# Mutating a nanobody against an immunity protein 35 domain

The starting design was a 116-residue nanobody set against a largely helical surface of an immunity protein 35 domain-containing protein. Every structure and binding outcome here came from computation, not measurement.

Target sequence: MDQDIVMRARVMLLSANRRVVRGVEGLWIYRILTRVEPEAYGSKLAYVLVEASTSPLVRDLPERRMALLDEAVAVATALSPANPFRDKVLARALAAKRRELEGPPSAS

Starting nanobody: EVQLVESGGGLVQAGGSLRLFCAASGFTVSSYTMAWLRQAPGKRREWVALIFSSGNTLYADSVKDRFTISRDNAKNTVSLQMNSLKPEDTAIYFCARYLLTWIDLWGQGTQVTVSS

Folding the sequences together gives this model.
């Protein structure tokens, strides 16, 4: 039953003592919570997905970076137009995806 | 070179206990999210338990309150204590390291067989 893992994710969020939990823990927490409360946590999931795409851990993994950004766009797009954070997190995810598709400047 | 080696698998009767060990070399287990996964015959590999670098843990509902993941930083090992074993716990158990949310290093696995 998924209720126990949802409760654990809520406990981890509370004990983090931070507005946004980042990194691997944040990705796990917000994916779990967004499944059951998408309007409450989807904007944070989109935010941490974009941040994760800039991690040194995926610097040499462009397909992984794009997968994170595609998920961020999808999560943000699925938020209600009435969600006060939707436009901000969607715009941020789209900008990051545009930068990823352009690649680094070729001029020195 | 990075490597994970599991041990401690075997045959055990239902209701029994078993402790699995995962020895890591080439990296420090406390710097990563480490996990145990399992694959029963004819089934997909499923996650069982994980321990974040912070020490926080998550468990699959099927093993919650029966299994405990822990790590020993001095020995650079991760372990899985399995209590109240059931025949459905029969599987090959794998230790794994996460890179963000993807597994980038697997052990070879250790067989656990629970008989009635």
């Amino acid at each position: 039953m998924d209720q126990d893992i949802v409760m654990r994710a809520r406990v981890m969020l509370l004990s983090a003592n931070r507005r946004v939990v980042r990194g691997v823990e944040g990705l796990w927490i917000y994916r779990i919570l967004t499944r059951v409360e998408p309007e409450a946590y989807g904007s944070k999931l989109a935010y941490v997905l974009v941040e994760a795409s800039t991690s040194p851990l995926v610097r040499d993994l462009p397909e992984r970076r794009m997968a994170l950004l595609d998920e961020a766009v999808a999560v943000a797009t699925a938020l209600s137009p009435a969600n006060p954070f939707r436009d901000k997190v969607l715009a941020r995810a789209l900008a990051a995806k545009r930068r990823e598709l352009e690649g680094p400047p070729s001029a020195s | 070179e990075v490597q994970l080696v599991e041990s401690g698998g075997g045959l055990v009767q239902a209701g029994g206990s078993l402790r699995l060990f995962c020895a890591a070399s080439g990296f420090t287990v406390s710097s990563y999210t480490m996990a145990w996964l399992r694959q029963a015959p004819g089934k997909r590999r499923e996650w069982v338990a994980l321990i974040f670098s912070s020490g926080n843990t998550l468990y699959a509902d099927s093993v919650k309150d029966r299994f405990t993941i822990s790590r020993d930083n001095a020995k650079n090992t991760v372990s899985l204590q399995m209590n109240s074993l059931k025949p459905e716990d029969t599987a090959i158990y794998f230790c794994a390291r996460y890179l963000l949310t993807w597994i980038d290093l697997w052990g070879q696995g250790t067989q656990v067989t629970v008989s009635s």

Residues are numbered sequentially along each chain, without an antibody numbering scheme.

In CDR2, the binder's L50, F52 and L58 gathered around the target's W28, while its S54 and N56 hydrogen-bonded to the target's E25. CDR3 reached from W28 across to the target's L57, V58 and L68, and the framework touched the target's N-terminal end. Each design was built on the best so far, called the baseline, and compared with it.

## Design 1: F52->V

When F52->V was applied to the binder, predicted binding went down sharply. This CDR2 phenylalanine had rested against the target's M12, V24, E25 and W28, and the valine variant had no reliable pose. A short, branched side chain probably could not span the same surface.

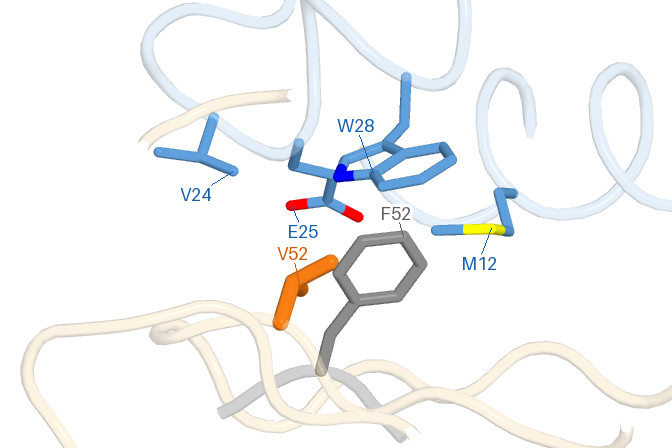
F52->V near the target's M12, V24, E25 and W28, with the old side chain in gray, the new one in orange and target residues in blue. Throughout, dashed lines are the polar contacts of just the one model drawn; the text goes by what most predictions agree on, which may be fewer bonds.

## Design 2: S54->R

For S54->R, the direction of predicted binding was downward. Arginine replaced the CDR2 serine's hydrogen bond to the target's E25 with a salt bridge, but also brought a positive charge close to the target's R18. Repulsion may have outweighed the new pairing.

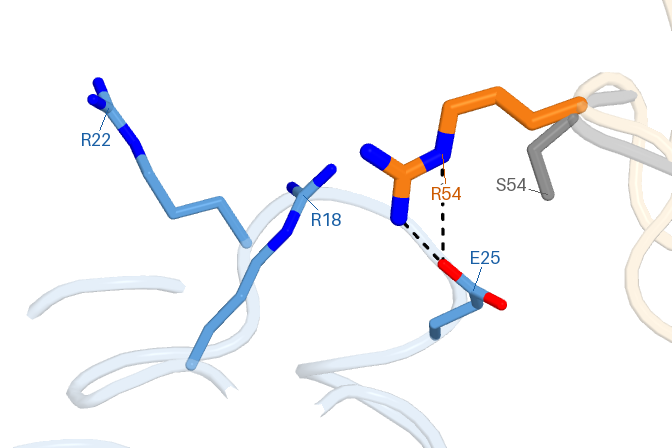
S54->R with the target's R18, R22 and E25, the old binder laid onto the new pose.

## Design 3: S54->K

Predicted binding by the S54->K variant trailed that of the baseline. Lysine also sat near the target's R18, and lost the hydrogen bond to E25 without forming a salt bridge. Both results suggested that this spot suited a small, neutral side chain better than a long, positive one.

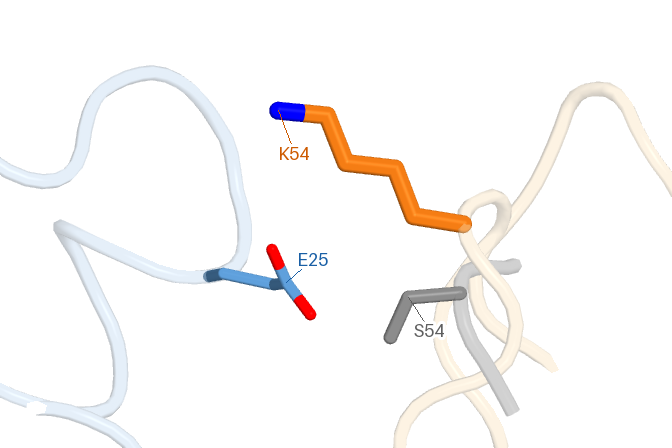
S54->K beside the target's E25.

## Design 4: F52->Y

With F52->Y, the binder's modelled hold on the target loosened greatly, and no dependable pose emerged. Tyrosine only adds a hydroxyl, but the pocket among the target's M12, V24, E25 and W28 may have lacked room or a partner for it. Together with the valine result, this suggested a close fit around phenylalanine.

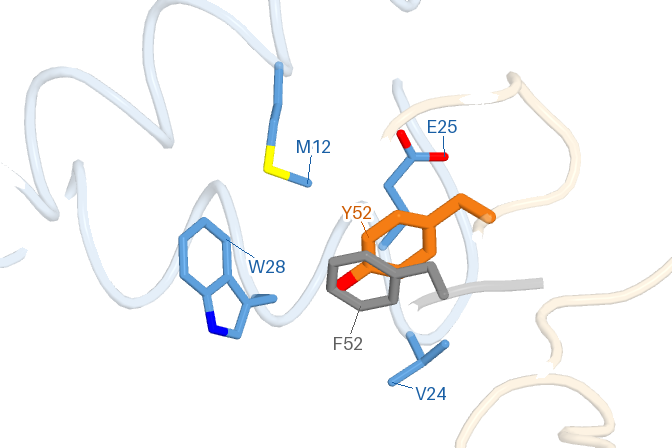
F52->Y among the target's M12, V24, E25 and W28.

## Design 5: F52->Y, L58->M, Y98->W and L99->F

As far as predicted binding went, combining F52->Y, L58->M, Y98->W and L99->F was highly detrimental. The binder's L58 and Y98 had both touched the target's W28, and its L99 the target's L57, but the variant could not be placed with confidence. F52->Y had been enough to do that alone, so little could be learned about the other three.

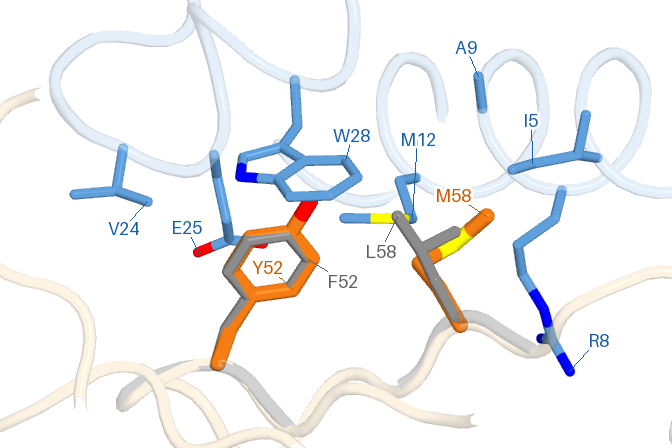
F52->Y and L58->M laid onto the earlier design's pose, with the target's I5, R8, A9, M12, V24, E25 and W28.

## Design 6: L58->M

Given L58->M alone, the model expected improved binding. The CDR2 leucine had touched the target's R8, M12 and W28. Methionine kept R8 and M12, gave up W28, and reached I5, A9 and I32. Its longer, flexible chain may have settled more fully into this mostly nonpolar patch, and the design became the baseline.

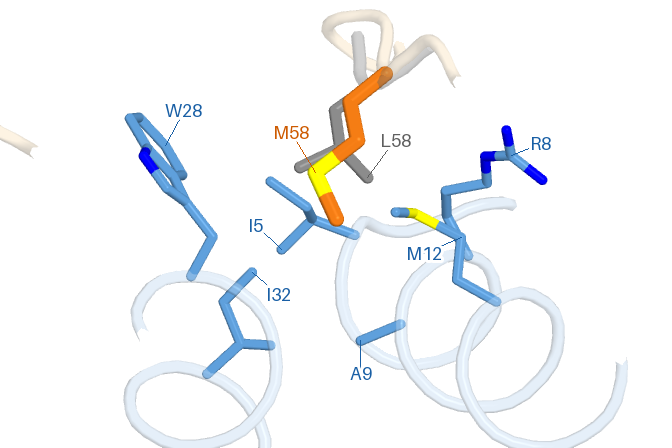
L58->M with the target's I5, R8, A9, M12, W28 and I32.

## Design 7: S54->P, N56->S, Y98->R and L100->V

When S54->P, N56->S, Y98->R and L100->V were applied together, predicted binding fell steeply, leaving no trustworthy pose. The set altered both of the binder's hydrogen-bond partners for the target's E25. It also swapped the ring beside the target's W28 for a charge and shortened the leucine lying against the target's L27, L57 and V58. Any of these could have contributed.

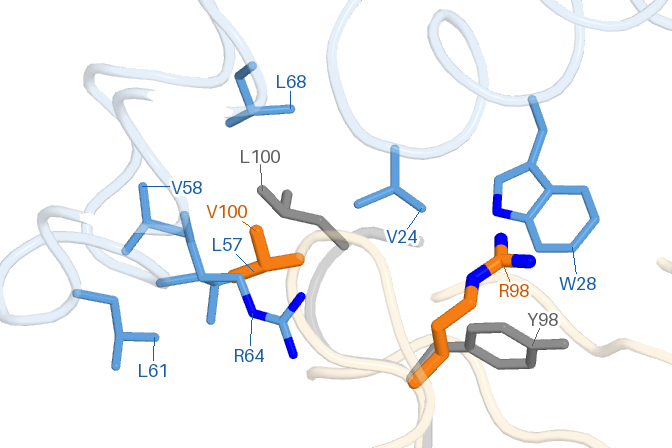
L100->V and Y98->R laid onto the earlier design's pose, with the target's V24, W28, L57, V58, L61, R64 and L68.

## Design 8: T33->R, L50->R, L99->F and W102->Y

For T33->R, L50->R, L99->F and W102->Y, predicted binding pointed sharply downward, and the pose was uncertain. The binder's T33 had only grazed the target's V24, while its L50 met W28, its L99 met L57, and its W102 met R64 and L68. Arginines would be awkward against nonpolar V24 and W28, although no mutation was isolated.

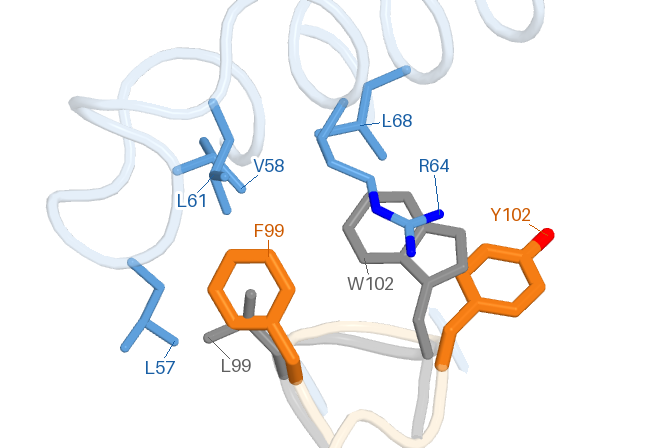
W102->Y and L99->F laid onto the earlier design's pose, with the target's L57, V58, L61, R64 and L68.

## Design 9: Y98->W

Predicted binding by the Y98->W variant surpassed that of the baseline. Both CDR3 rings lay against the target's W28, but tryptophan's broader face may have covered it better.

The surroundings shifted too. The binder's T33, W47 and L100 gained contact with the target's V24, W28 and A52, respectively. Its M58 left I5, its L100 left V58, and its T101 lost a hydrogen bond to R31. The benefit may therefore have come partly from reseating the interface. This design became the baseline, carrying M58 and W98.

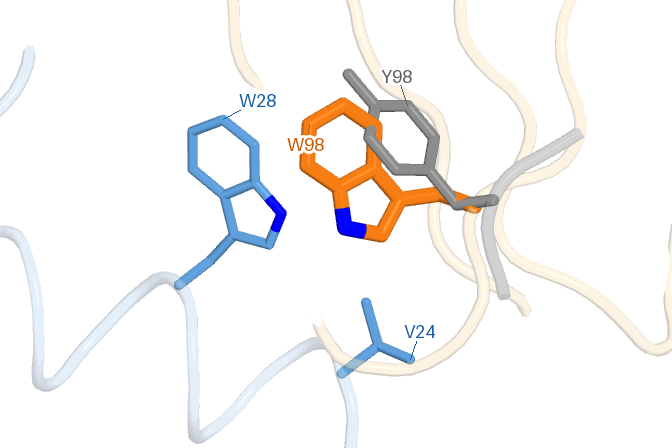
Y98->W beside the target's V24 and W28.

## Design 10: Y32->W

With Y32->W, the binder's modelled hold was essentially unchanged. The CDR1 tyrosine had made no steady contact, whereas tryptophan reached the target's L57, and the binder's W98 picked up the target's V24. However, the binder's L100 lost L57, so gains and losses may have cancelled. The baseline stayed as it was.

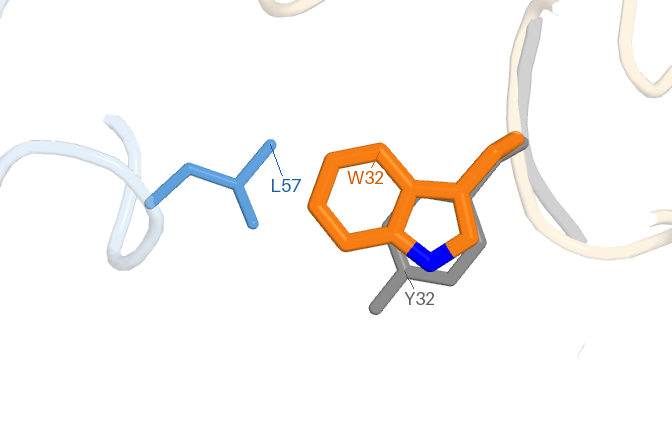
Y32->W beside the target's L57.

## Design 11: T33->W, L50->N, T57->N and W102->F

For predicted binding, T33->W, L50->N, T57->N and W102->F together were strongly detrimental, and gave no convincing pose. The binder's T33 had touched the target's V24, and its T57 had made a backbone hydrogen bond with the target's R8. A polar residue at position 50 may have suited the target's W28 poorly, and a smaller ring at 102 may have covered less of the target's V58, L61 and R64. The effects could not be separated.

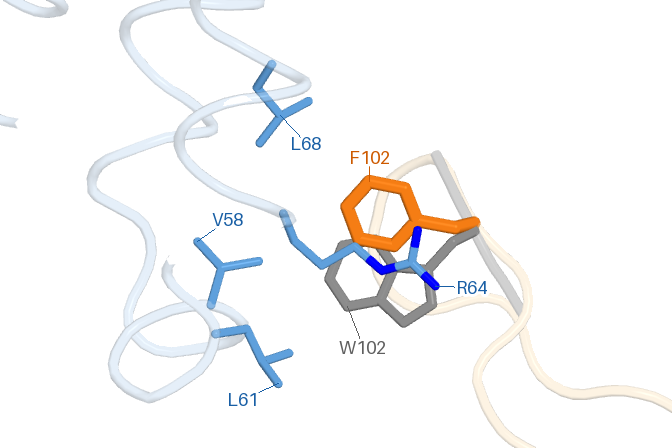
W102->F with the target's V58, L61, R64 and L68.

## Design 12: L50->H, N56->I, T57->L and W102->E

Given L50->H, N56->I, T57->L and W102->E, the model expected greatly diminished binding and found no secure pose. Isoleucine could not reproduce the side-chain hydrogen bond from the binder's N56 to the target's E25. Glutamate might have paired with the target's R64, but offered little to nonpolar V58 and L61. With the leucine beside the target's W28 also replaced, the cause remained open.

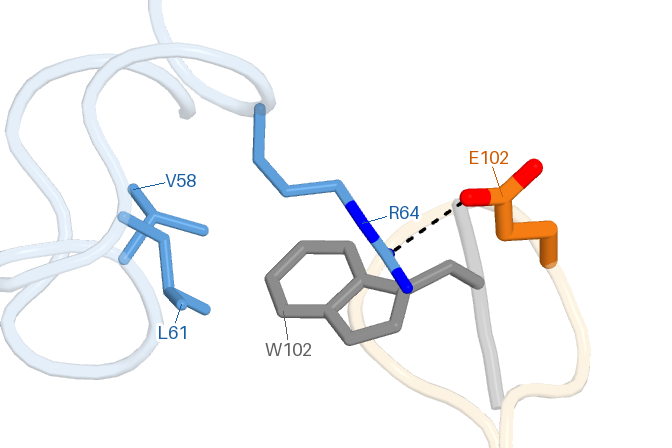
W102->E with the target's V58, L61 and R64.

## Design 13: L100->T

When L100->T was applied, predicted binding dropped a long way. The CDR3 leucine had nestled against the target's L27, A52 and L57. Threonine lost those contacts and touched the target's L68 instead, as did the binder's W102. A short, polar side chain probably left this hydrophobic pocket underfilled.

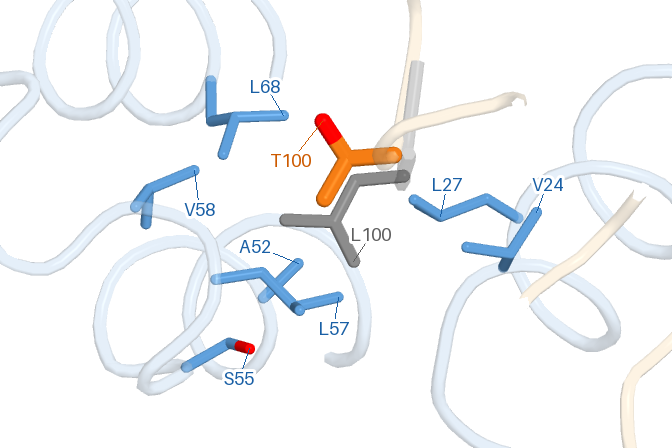
L100->T with the target's V24, L27, A52, S55, L57, V58 and L68.

## Design 14: Y32->W, M58->L, L100->Y and I103->V

For Y32->W, M58->L, L100->Y and I103->V together, the direction of predicted binding was upward. The binder's Y100 kept the leucine's contacts with the target's L27, A52 and L57, extended to S55 and V58, and hydrogen-bonded to S55. Its ring suited the nonpolar pocket, and its hydroxyl offered a polar tip.

The binder's W32 reached the target's L57, and the restored L58 lay against R8, M12 and W28. Position 103 made no steady contact before or after. Elsewhere, the binder's W98 gained the target's V24, and its W102 gained L68. Y100 was a plausible source of the improvement, but was never tried alone. All four mutations entered the baseline.

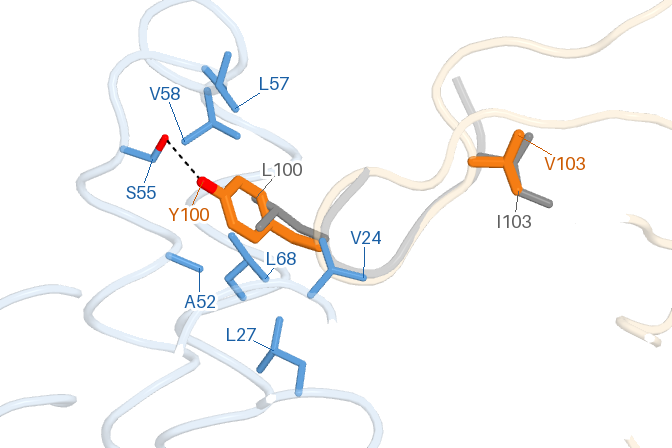
L100->Y and I103->V with the target's V24, L27, A52, S55, L57, V58 and L68.

## Design 15: L58->Y

Predicted binding by the L58->Y variant trailed far behind the baseline. Tyrosine kept the contacts with the target's R8, M12 and W28 and added a hydrogen bond to the backbone of A9. Meanwhile, the binder's W47, W98 and T101 lost the target's I5, W28 and L68, respectively. The rigid ring may have pushed the binder out of position.

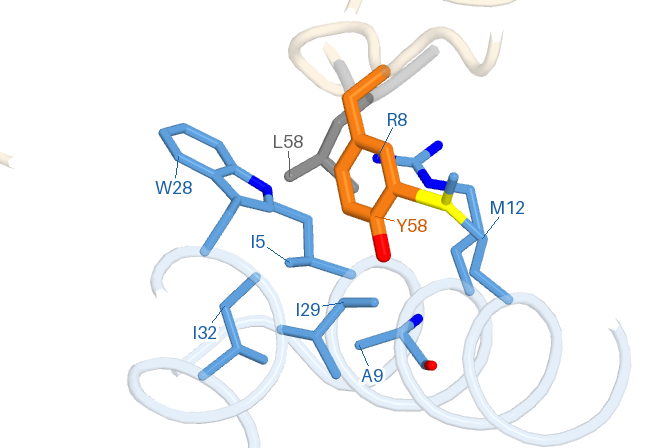
L58->Y with the target's I5, R8, A9, M12, W28, I29 and I32.

## Design 16: L58->M

With L58->M on this baseline, the modelled hold stayed about the same. Methionine kept the target's M12 and W28 and traded R8 for A9 and I32. The same mutation had helped in design 6, so its value apparently depended on the rest of the interface. Leucine was retained.

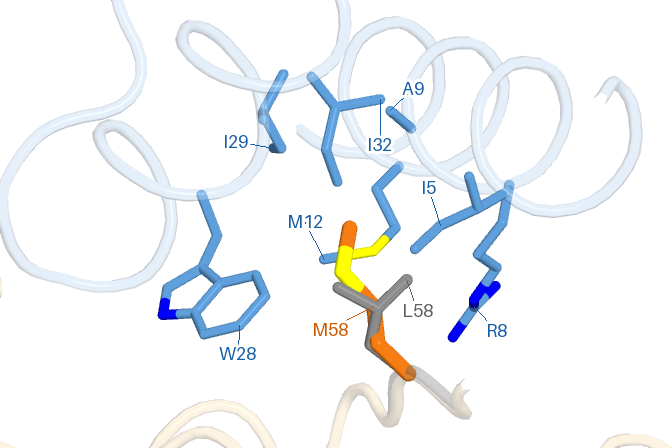
L58->M with the target's I5, R8, A9, M12, W28, I29 and I32.

## Design 17: T33->D

As far as predicted binding went, T33->D was roughly neutral. Both CDR1 side chains touched the target's V24, and the new charge formed no salt bridge. The position seemed to tolerate either small residue, and threonine stayed.

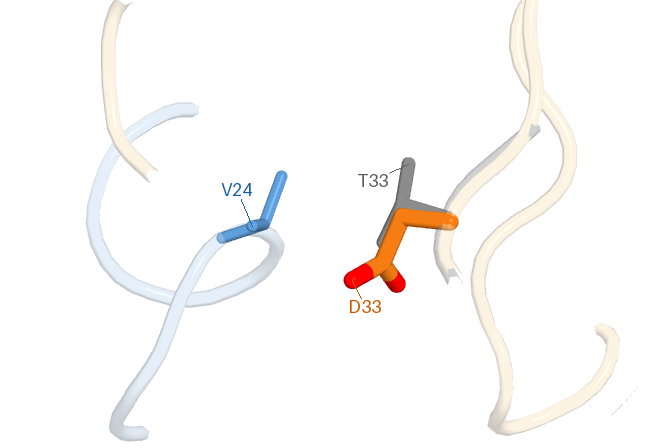
T33->D beside the target's V24.

## The final design and what the target favors

The best design overall was design 14, which differed from the start by Y32->W, Y98->W, L100->Y and I103->V. Its predicted binding was far better than the starting design's, and its interface was modelled with confidence.

Final nanobody: EVQLVESGGGLVQAGGSLRLFCAASGFTVSSWTMAWLRQAPGKRREWVALIFSSGNTLYADSVKDRFTISRDNAKNTVSLQMNSLKPEDTAIYFCARWLYTWVDLWGQGTQVTVSS

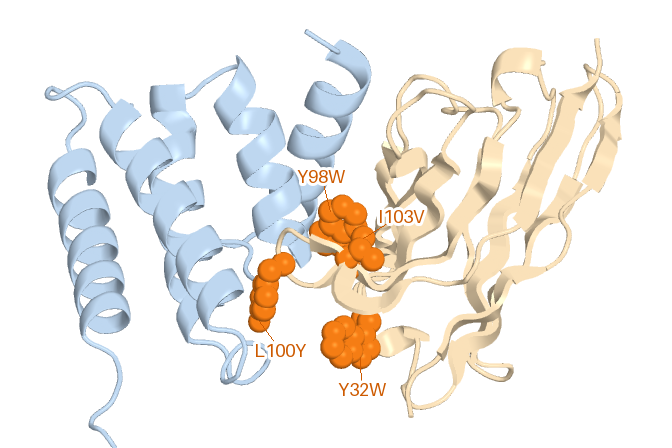
The final complex, with the target in pale blue, the binder in pale orange and side chains that differ from the start as orange spheres.

The predictions favored closely fitted hydrophobic side chains around the target's M12, V24 and W28: phenylalanine at binder position 52, tryptophan at 98, and leucine or methionine at 58. Beside the target's E25, they preferred serine at 54 to a positive residue. In the pocket formed by the target's L27, A52, L57 and V58, they favored a large side chain at 100, with the best design's tyrosine also hydrogen-bonding to S55.

The binder's L50, N56 and W102 also carried the interface and looked worth keeping, though they were only changed in combinations. The substitutions to avoid, according to the predictions, were valine or tyrosine at 52, arginine or lysine at 54, tyrosine at 58 and threonine at 100.